Biochemist: The target is bacterial protein L30, part of the 50S ribosomal subunit. Its site is a face of strands and adjoining loops, and the binder is an antibody Fv.

The target sequence is MANTAGSRVLRITLKRSGIGCPRYQRETLRGLGLTRLGKTTTRHDSPSLQGRLRTVRHLIEVCEHES

The starting design is VH: EVKLVESEGGLVQPGSSMKFSCTASGFTSSKYWMAWVRQVPGKGLEWVANINGNGSLKDYLDSLKSRFIISRDNAKNILYLQMSSLKSEDTATYYCARTRGVNVFDYWGQGTTLTVSS VL: DIVMTQSQKFMSTSVGDRVSVTCKASQNIENFLAWYQQKPGQSPKALIYSASTRFSGVPDRFTGSGSGTDFTLTINNVQSEDLAYFCQQSLDTPLTFGGGTKLEIK

This is the structural model for those sequences.
Amino acid sequence: MANTAGSRVLRITLKRSGIGCPRYQRETLRGLGLTRLGKTTTRHDSPSLQGRLRTVRHLIEVCEHES
Amino acid sequence: EVKLVESEGGLVQPGSSMKFSCTASGFTSSKYWMAWVRQVPGKGLEWVANINGNGSLKDYLDSLKSRFIISRDNAKNILYLQMSSLKSEDTATYYCARTRGVNVFDYWGQGTTLTVSS
Amino acid sequence: DIVMTQSQKFMSTSVGDRVSVTCKASQNIENFLAWYQQKPGQSPKALIYSASTRFSGVPDRFTGSGSGTDFTLTINNVQSEDLAYFCQQSLDTPLTFGGGTKLEIK
Repeated sequence: MANTAGSRVLRITLKRSGIGCPRYQRETLRGLGLTRLGKTTTRHDSPSLQGRLRTVRHLIEVCEHES
Repeated sequence: EVKLVESEGGLVQPGSSMKFSCTASGFTSSKYWMAWVRQVPGKGLEWVANINGNGSLKDYLDSLKSRFIISRDNAKNILYLQMSSLKSEDTATYYCARTRGVNVFDYWGQGTTLTVSS
Repeated sequence: DIVMTQSQKFMSTSVGDRVSVTCKASQNIENFLAWYQQKPGQSPKALIYSASTRFSGVPDRFTGSGSGTDFTLTINNVQSEDLAYFCQQSLDTPLTFGGGTKLEIK
């Protein structure tokens, strides 16, 4: 199903290593593709994404992009 | 008006070092991730590196990260690419580019050509 | 790494024609795809982001479509200056480009 073009888009960057973090945080980073410092991924915002971002918020930088 | 101007290219021998600069105008460069992208003659485009607004986060193509350093001077609105231990496969036109928030390059410089030849 | 494939390296066409340039991603990239144009002697220029959204100033003869792994740039009313088109996935670094499609204008 096509997503509407107006979906909010987030840029997510790993700014601190997940080394030493609990397994669920490391798995969340892996699921987001954030496998090394400076790695950047782009996702459509959603409630499920926001939940994953909260789990690792201390490790990431999030930039919003609305257009 | 957004404008990106790369420094002059050159012809160098293998093993040499080279530093490119890119002067940005028409926007607040520190608010943007910036990037270097290169184009090998007759081939497609290859992303080299990017750097966030304040310069604290950098990412590189894995094969280049031991030899290339991206940096920026926000007081002067200049982006840099320091290249060392140059090889013939580094021969390309190098573009400075501004990244948009979706990892897309909305403005490109005119390009600068590096030739590495023995 | 996400591999972007433009299977047609060259396409023959004529001024005024409609052409479709295709691009395939090695994995689902949702709609995180951009298109660039490169004219002879010039740097690339951004055309489309998010698969179908035109950058400001881009004529509406350029239309992007697709999602997931299969994407198309449709060019209506081909101009004599239309030369090369590249796709790029914008999902994850390393950011990767297709090999390009060059139009050969008759």

Where do they meet?

Structural biologist: All structures and outcomes here are computed, not measured. Numbering runs sequentially along each chain; H: and L: mark heavy and light chains, and unprefixed residues are the target's. CDR-L3 hydrogen-bonds along Lys39 to Thr42, largely through backbone. H:Asp59 and L:Asp92 form salt bridges with Arg36 and Arg43, while the heavy loops reach Val9, Arg11, Thr13 and Lys15.

Biochemist: What happens in the first trial, H:W33M with H:R100M?

Structural biologist: The modelled interface improves greatly. In CDR-H1, H:Met33 keeps tryptophan's contact with Arg11 but loses Thr13. In CDR-H3, H:Arg100 only grazed Ser67, whereas H:Met100 lies against His65 and makes a backbone hydrogen bond to Arg11. Removing a positive charge near Arg11 may help, though neither substitution is isolated. Both enter the incumbent, our best design so far.

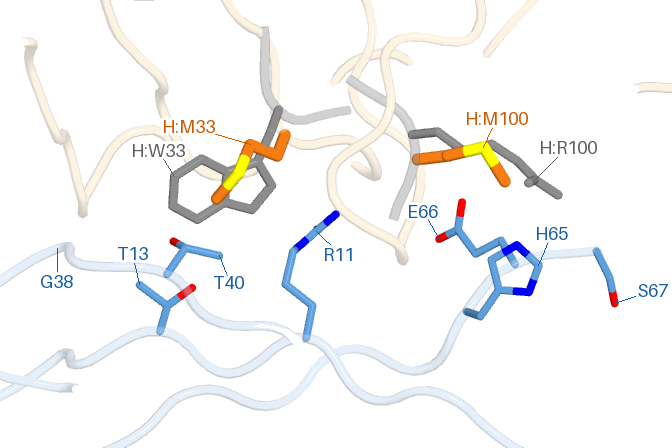
H:W33M and H:R100M near Arg11, Thr13 and His65, with old side chains gray, new ones orange and target residues blue. Throughout, dashed lines are the polar contacts of just the one model drawn; only those that persist from model to model count as bonds in the text.

Biochemist: And H:D59E with L:N31T?

Structural biologist: That pair is strongly disfavored by the calculation. H:Asp59 in CDR-H2 paired with Arg36, and L:Asn31 in CDR-L1 hydrogen-bonded to His44. The variant has no reliable placement, so its contacts cannot explain the loss.

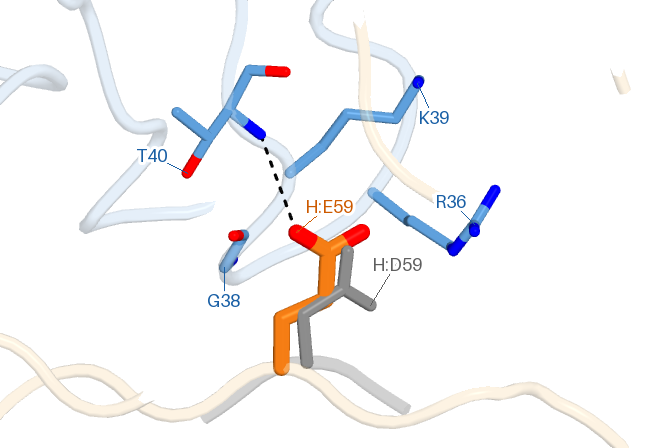
H:D59E near Arg36, Gly38 and Lys39.

Biochemist: What about H:N103D with L:T93V?

Structural biologist: It comes out far behind in the prediction, again without a trustworthy pose. H:Asn103 in CDR-H3 touched Arg11 and hydrogen-bonded to Thr42. L:Thr93 in CDR-L3 bonded to the Thr40 backbone through both main chain and hydroxyl. Valine lacks that hydroxyl, which may contribute.

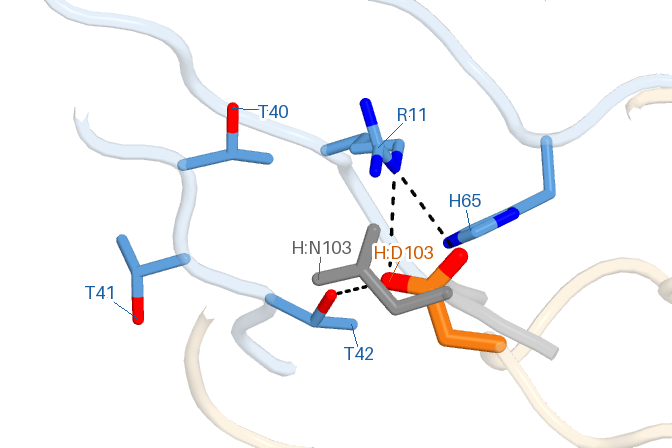
H:N103D near Arg11, Thr40 and Thr42.

Biochemist: How does H:G101S with H:N103Y fare?

Structural biologist: The modelled interface deteriorates. H:Gly101 in CDR-H3 hardly reached the target, and serine adds a hydrogen bond to Glu66. H:Tyr103 rests against Arg11 and Thr40 but gives up the Thr42 bond. Its ring may be too bulky here.

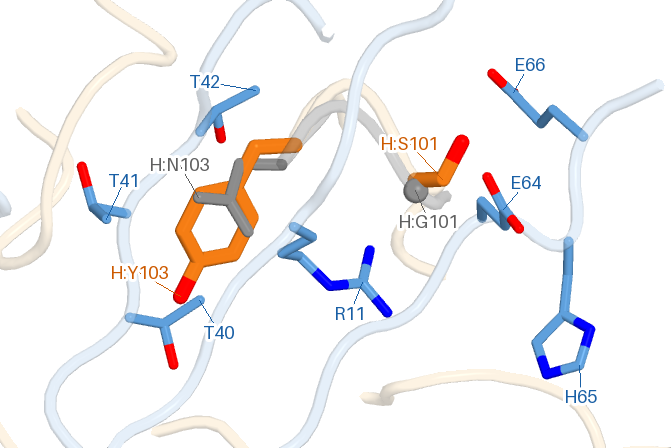
H:G101S and H:N103Y near Arg11, Thr40, Thr42 and Glu66.

Biochemist: Take H:M100Y with L:N31Y.

Structural biologist: This is expected to reduce affinity. H:Tyr100 keeps the His65 contact but loses the backbone bond to Arg11. L:Tyr31 still bonds to His44, but neighboring L:Phe32 loses touch with that histidine. The larger rings may displace useful contacts.

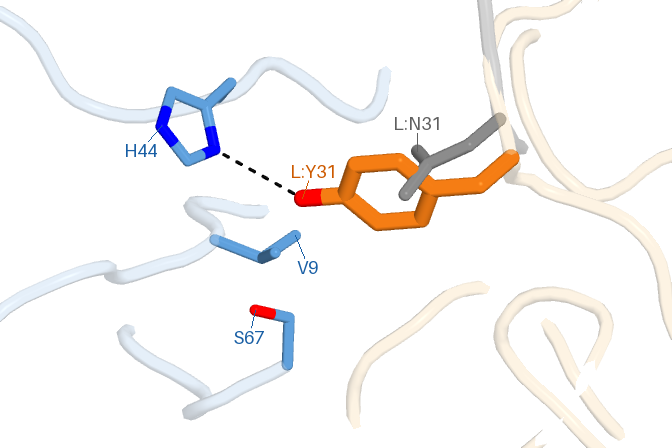
L:N31Y near Val9, His44 and Ser67.

Biochemist: What does L:F32Q do alone?

Structural biologist: It is expected to give a weaker binder. The phenylalanine covered Val9, Thr42, Arg43 and His44, while glutamine retains only Thr42. H:Val102 also picks up Thr42, but that patch apparently prefers a nonpolar partner to an amide.

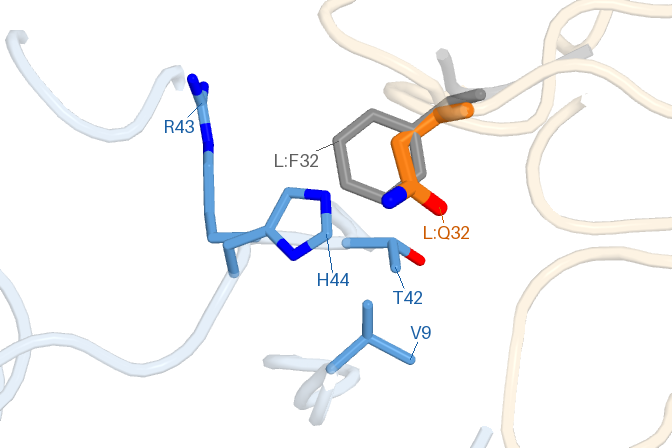
L:F32Q near Val9, Thr42, Arg43 and His44.

Biochemist: And H:L57P with L:T93A?

Structural biologist: They come out behind in the prediction. In CDR-H2, H:Pro57 keeps leucine's contacts with Thr13 and Lys15 and adds Gly38. L:Ala93 keeps the main-chain bond to Thr40 but has no hydroxyl to offer. Although H:Asn103 gains a bond to Thr40, L:Leu91 and L:Asp92 lose theirs to Thr41, suggesting that CDR-L3's grip loosens.

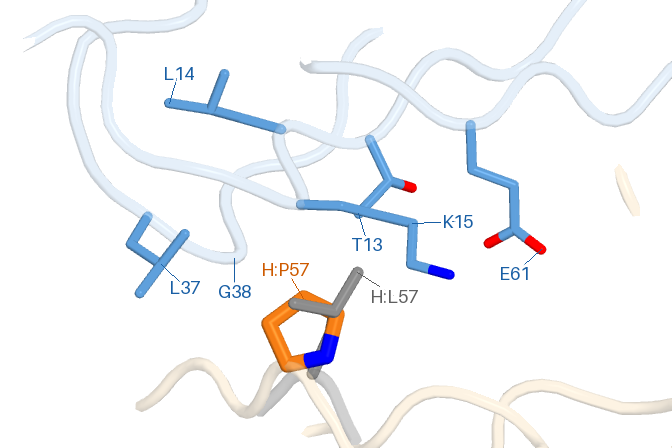
H:L57P near Thr13, Lys15 and Gly38.

Biochemist: What is the effect of H:G101V?

Structural biologist: This substitution is expected to enhance affinity. Where glycine only brushed the surface, valine nestles against Arg11, Cys63, Glu64 and His65, probably filling vacant space. H:Asn103 loses its Arg11 contact and now touches Thr42 without a hydrogen bond, while L:Leu91 gains a backbone bond to Thr42. H:Val101 joins the incumbent.

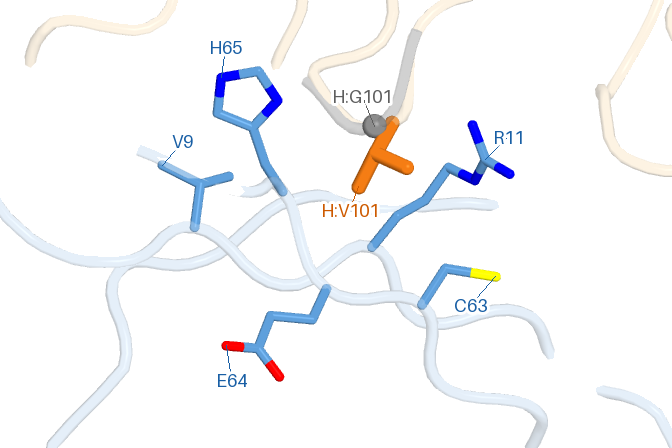
H:G101V near Arg11, Cys63, Glu64 and His65.

Biochemist: What about H:N103Y with L:T93Q?

Structural biologist: The prediction puts it far behind, and its pose is uncertain. In the incumbent, H:Asn103 touches Thr42, and L:Thr93 hydrogen-bonds to Arg36, Lys39 and Thr40. Larger side chains might crowd this strand, but no dependable contacts confirm that.

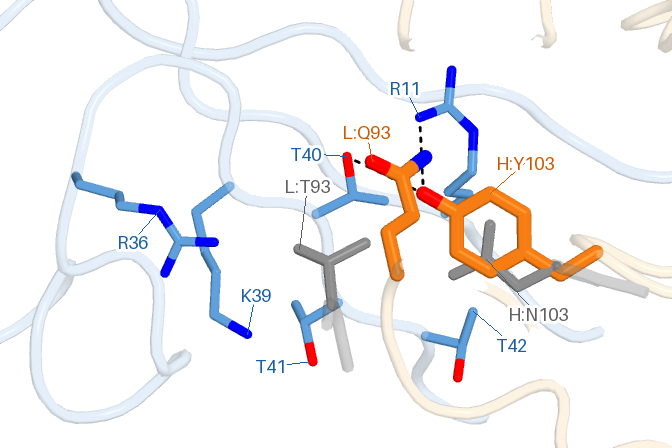
H:N103Y and L:T93Q near Arg36, Lys39, Thr40 and Thr42.

Biochemist: And H:D59E with L:N31S?

Structural biologist: A much weaker binder is expected. Yet H:Glu59 keeps the Arg36 salt bridge and Gly38 contact, adding Lys39, and L:Ser31 still bonds to His44. Arg36 gains H:Asp62 as a partner and loses L:Thr93. The longer acid may disturb that arrangement, but these contacts hardly explain so large a drop.

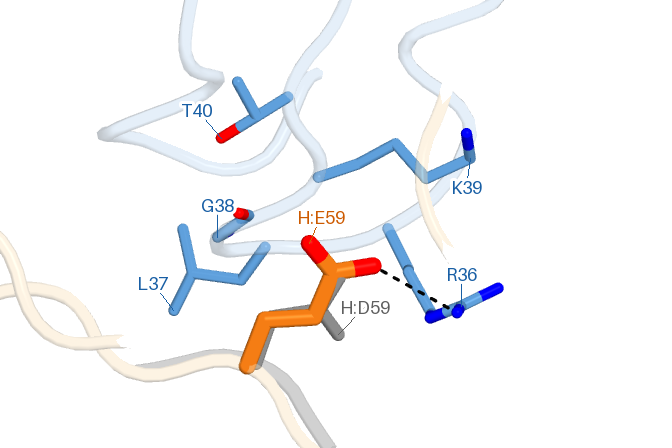
H:D59E near Arg36, Gly38 and Lys39.

Biochemist: How about H:N103D with L:T93S?

Structural biologist: The modelled interface deteriorates sharply. H:Asp103 gains a salt bridge with Arg11 and hydrogen bonds to Thr40 and Thr42. However, L:Ser93 holds Thr40 while losing Arg36 and Lys39; L:Leu91 loses a backbone bond to Thr42, and L:Asp92 a salt bridge with Lys39. Burying a charge may be costly, or the light-chain losses may dominate.

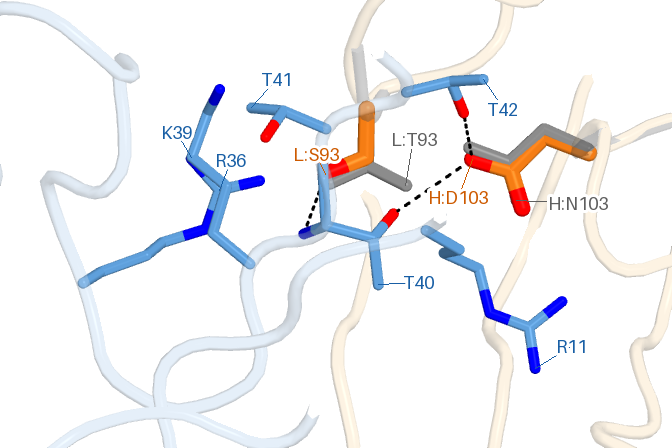
L:T93S and H:N103D near Arg11, Arg36, Thr40 and Thr42.

Biochemist: What comes of L:F32N with L:T93Q?

Structural biologist: The calculation disfavors it heavily and cannot place it with confidence. Both the ring over Val9 and the threonine beside Thr40 become amides, and either change could be responsible.

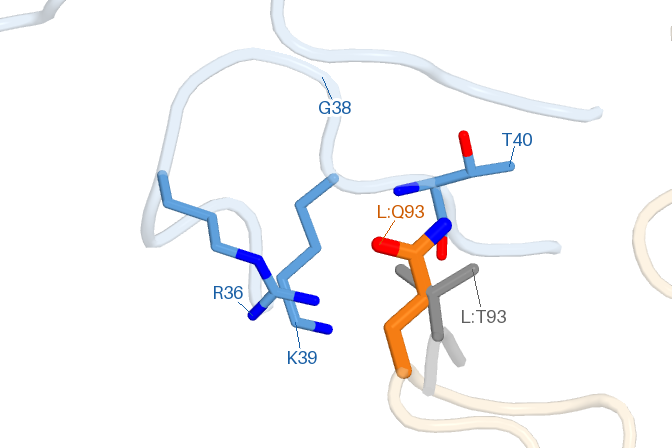
L:T93Q, overlaid on the earlier design's pose, near Arg36, Lys39 and Thr40.

Biochemist: And H:V101I with L:P94L?

Structural biologist: Affinity is expected to fall steeply, and no dependable pose emerges. H:Val101 sat between Arg11 and His65, while L:Pro94 only skimmed Arg36. Isoleucine might overfill the space, or losing proline might relax CDR-L3; this trial cannot distinguish them.

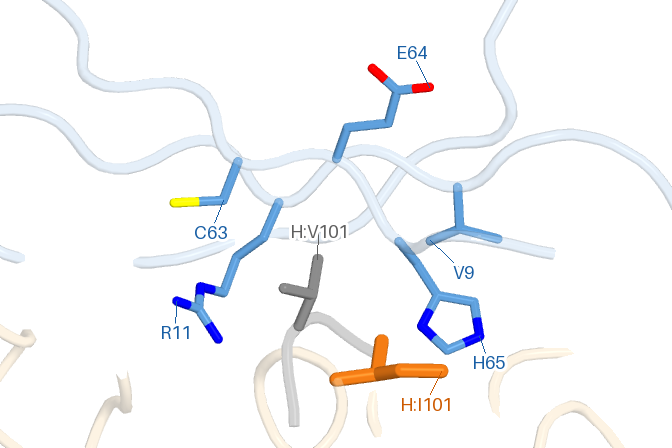
H:V101I, overlaid on the earlier design's pose, near Arg11, Cys63 and His65.

Biochemist: Take H:D59N with L:F32Q.

Structural biologist: It finishes well behind in the prediction, by a large margin. Neutral H:Asn59 touches Gly38 and Lys39 but forfeits the Arg36 salt bridge, which H:Asp62 takes up. L:Gln32 trades broad nonpolar coverage for hydrogen bonds to Thr42, and CDR-L3 loses bonds to Arg36, Lys39 and Thr42. The new polar contacts seem poor compensation.

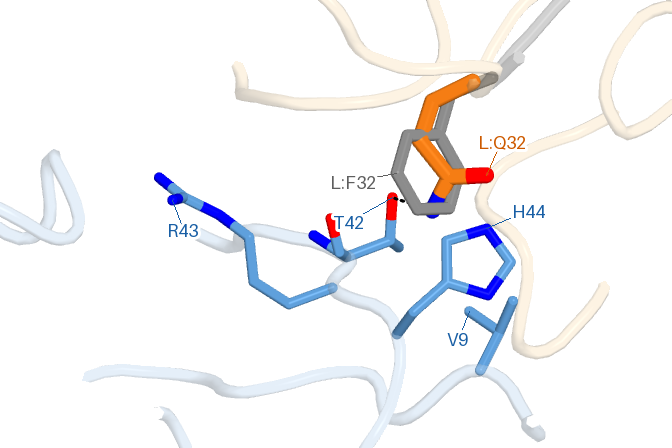
L:F32Q near Val9, Thr42, Arg43 and His44.

Biochemist: What happens with H:K58P and H:N103L?

Structural biologist: The pair is favored by the calculation. In CDR-H2, H:Pro58 stays as marginal to Leu37 and Gly38 as lysine was. H:Leu103 spreads across Arg11, Thr40, Thr41 and Thr42, where asparagine touched only Thr42. Threonine methyls and arginine's aliphatic stem plausibly suit leucine, although proline could help by stiffening its loop or removing a positive charge. Both are carried into the incumbent.

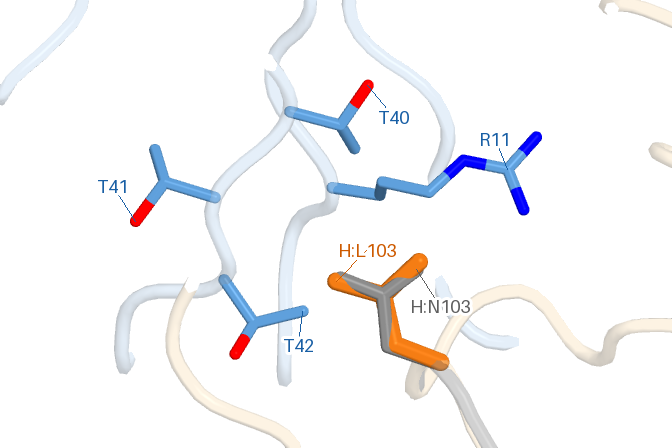
H:N103L near Arg11, Thr40, Thr41 and Thr42.

Biochemist: And H:S56D with L:F32L?

Structural biologist: The prediction is about level, so the incumbent stays. H:Ser56 had no lasting contact, and aspartate brings a like charge near Glu61. L:Leu32 keeps only Val9, while H:Met33 gains Thr40 and H:Val101 a backbone bond to Glu66. Gains and losses may cancel.

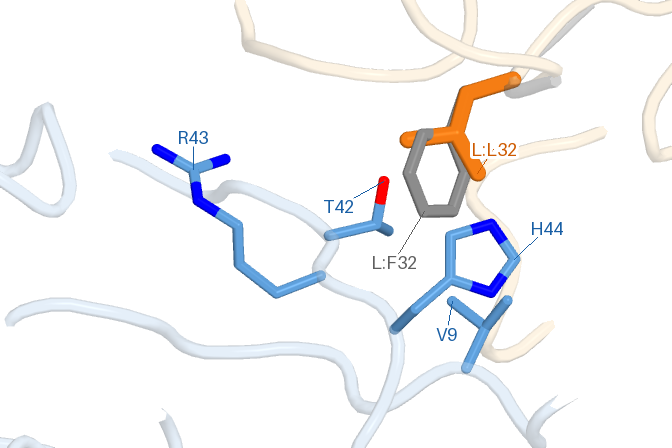
L:F32L near Val9, Thr42, Arg43 and His44.

Biochemist: What about H:S56D with H:T99I?

Structural biologist: Predicted affinity is essentially unchanged, and neither is kept. Here H:Asp56, like serine, makes no persistent contact, and H:Ile99 in CDR-H3 only grazes Arg11, as threonine did. Both positions seem peripheral.

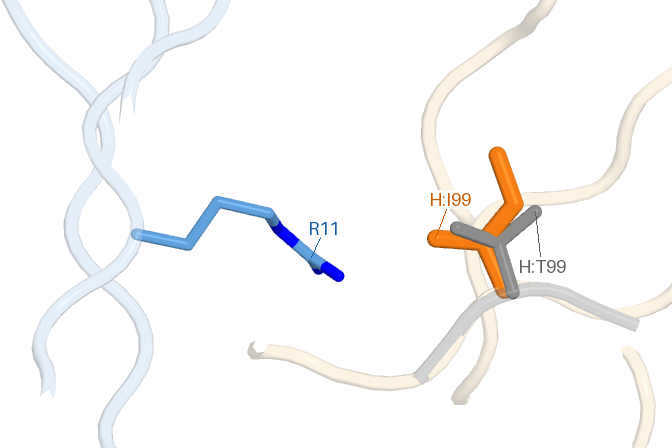
H:T99I near Arg11.

Biochemist: Which design is best overall?

Structural biologist: The one carrying H:W33M, H:K58P, H:R100M, H:G101V and H:N103L, with the light chain unchanged. It is expected to be a much stronger binder than the start, and its interface is confidently modelled.

Its sequence is VH: EVKLVESEGGLVQPGSSMKFSCTASGFTSSKYMMAWVRQVPGKGLEWVANINGNGSLPDYLDSLKSRFIISRDNAKNILYLQMSSLKSEDTATYYCARTMVVLVFDYWGQGTTLTVSS VL: DIVMTQSQKFMSTSVGDRVSVTCKASQNIENFLAWYQQKPGQSPKALIYSASTRFSGVPDRFTGSGSGTDFTLTINNVQSEDLAYFCQQSLDTPLTFGGGTKLEIK

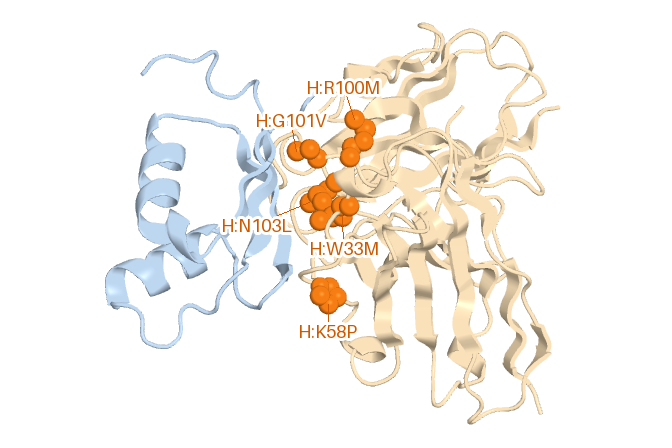
The whole final complex, with the target pale blue, the binder pale orange and the side chains that differ from the start as orange spheres.

Biochemist: So what does this target want?

Structural biologist: The predictions favor moderately sized nonpolar side chains around Arg11: H:Met33, H:Met100, H:Val101 toward Cys63 and His65, and H:Leu103 over Thr40 to Thr42. Of these, only valine's benefit is isolated. They also favor retaining CDR-L3's hydrogen bonds along Lys39 to Thr42, with threonine at L:93, aspartates at H:59 and L:92 facing Arg36 and Arg43, and a nonpolar residue at L:32 over Val9.

They argue against amides at L:32 and, on evidence from paired substitutions, against tyrosine or aspartate at H:103, lengthening or neutralizing H:Asp59, and replacing L:Thr93. Here, snug packing and preserved strand pairing appear to count for more than extra polar bonds.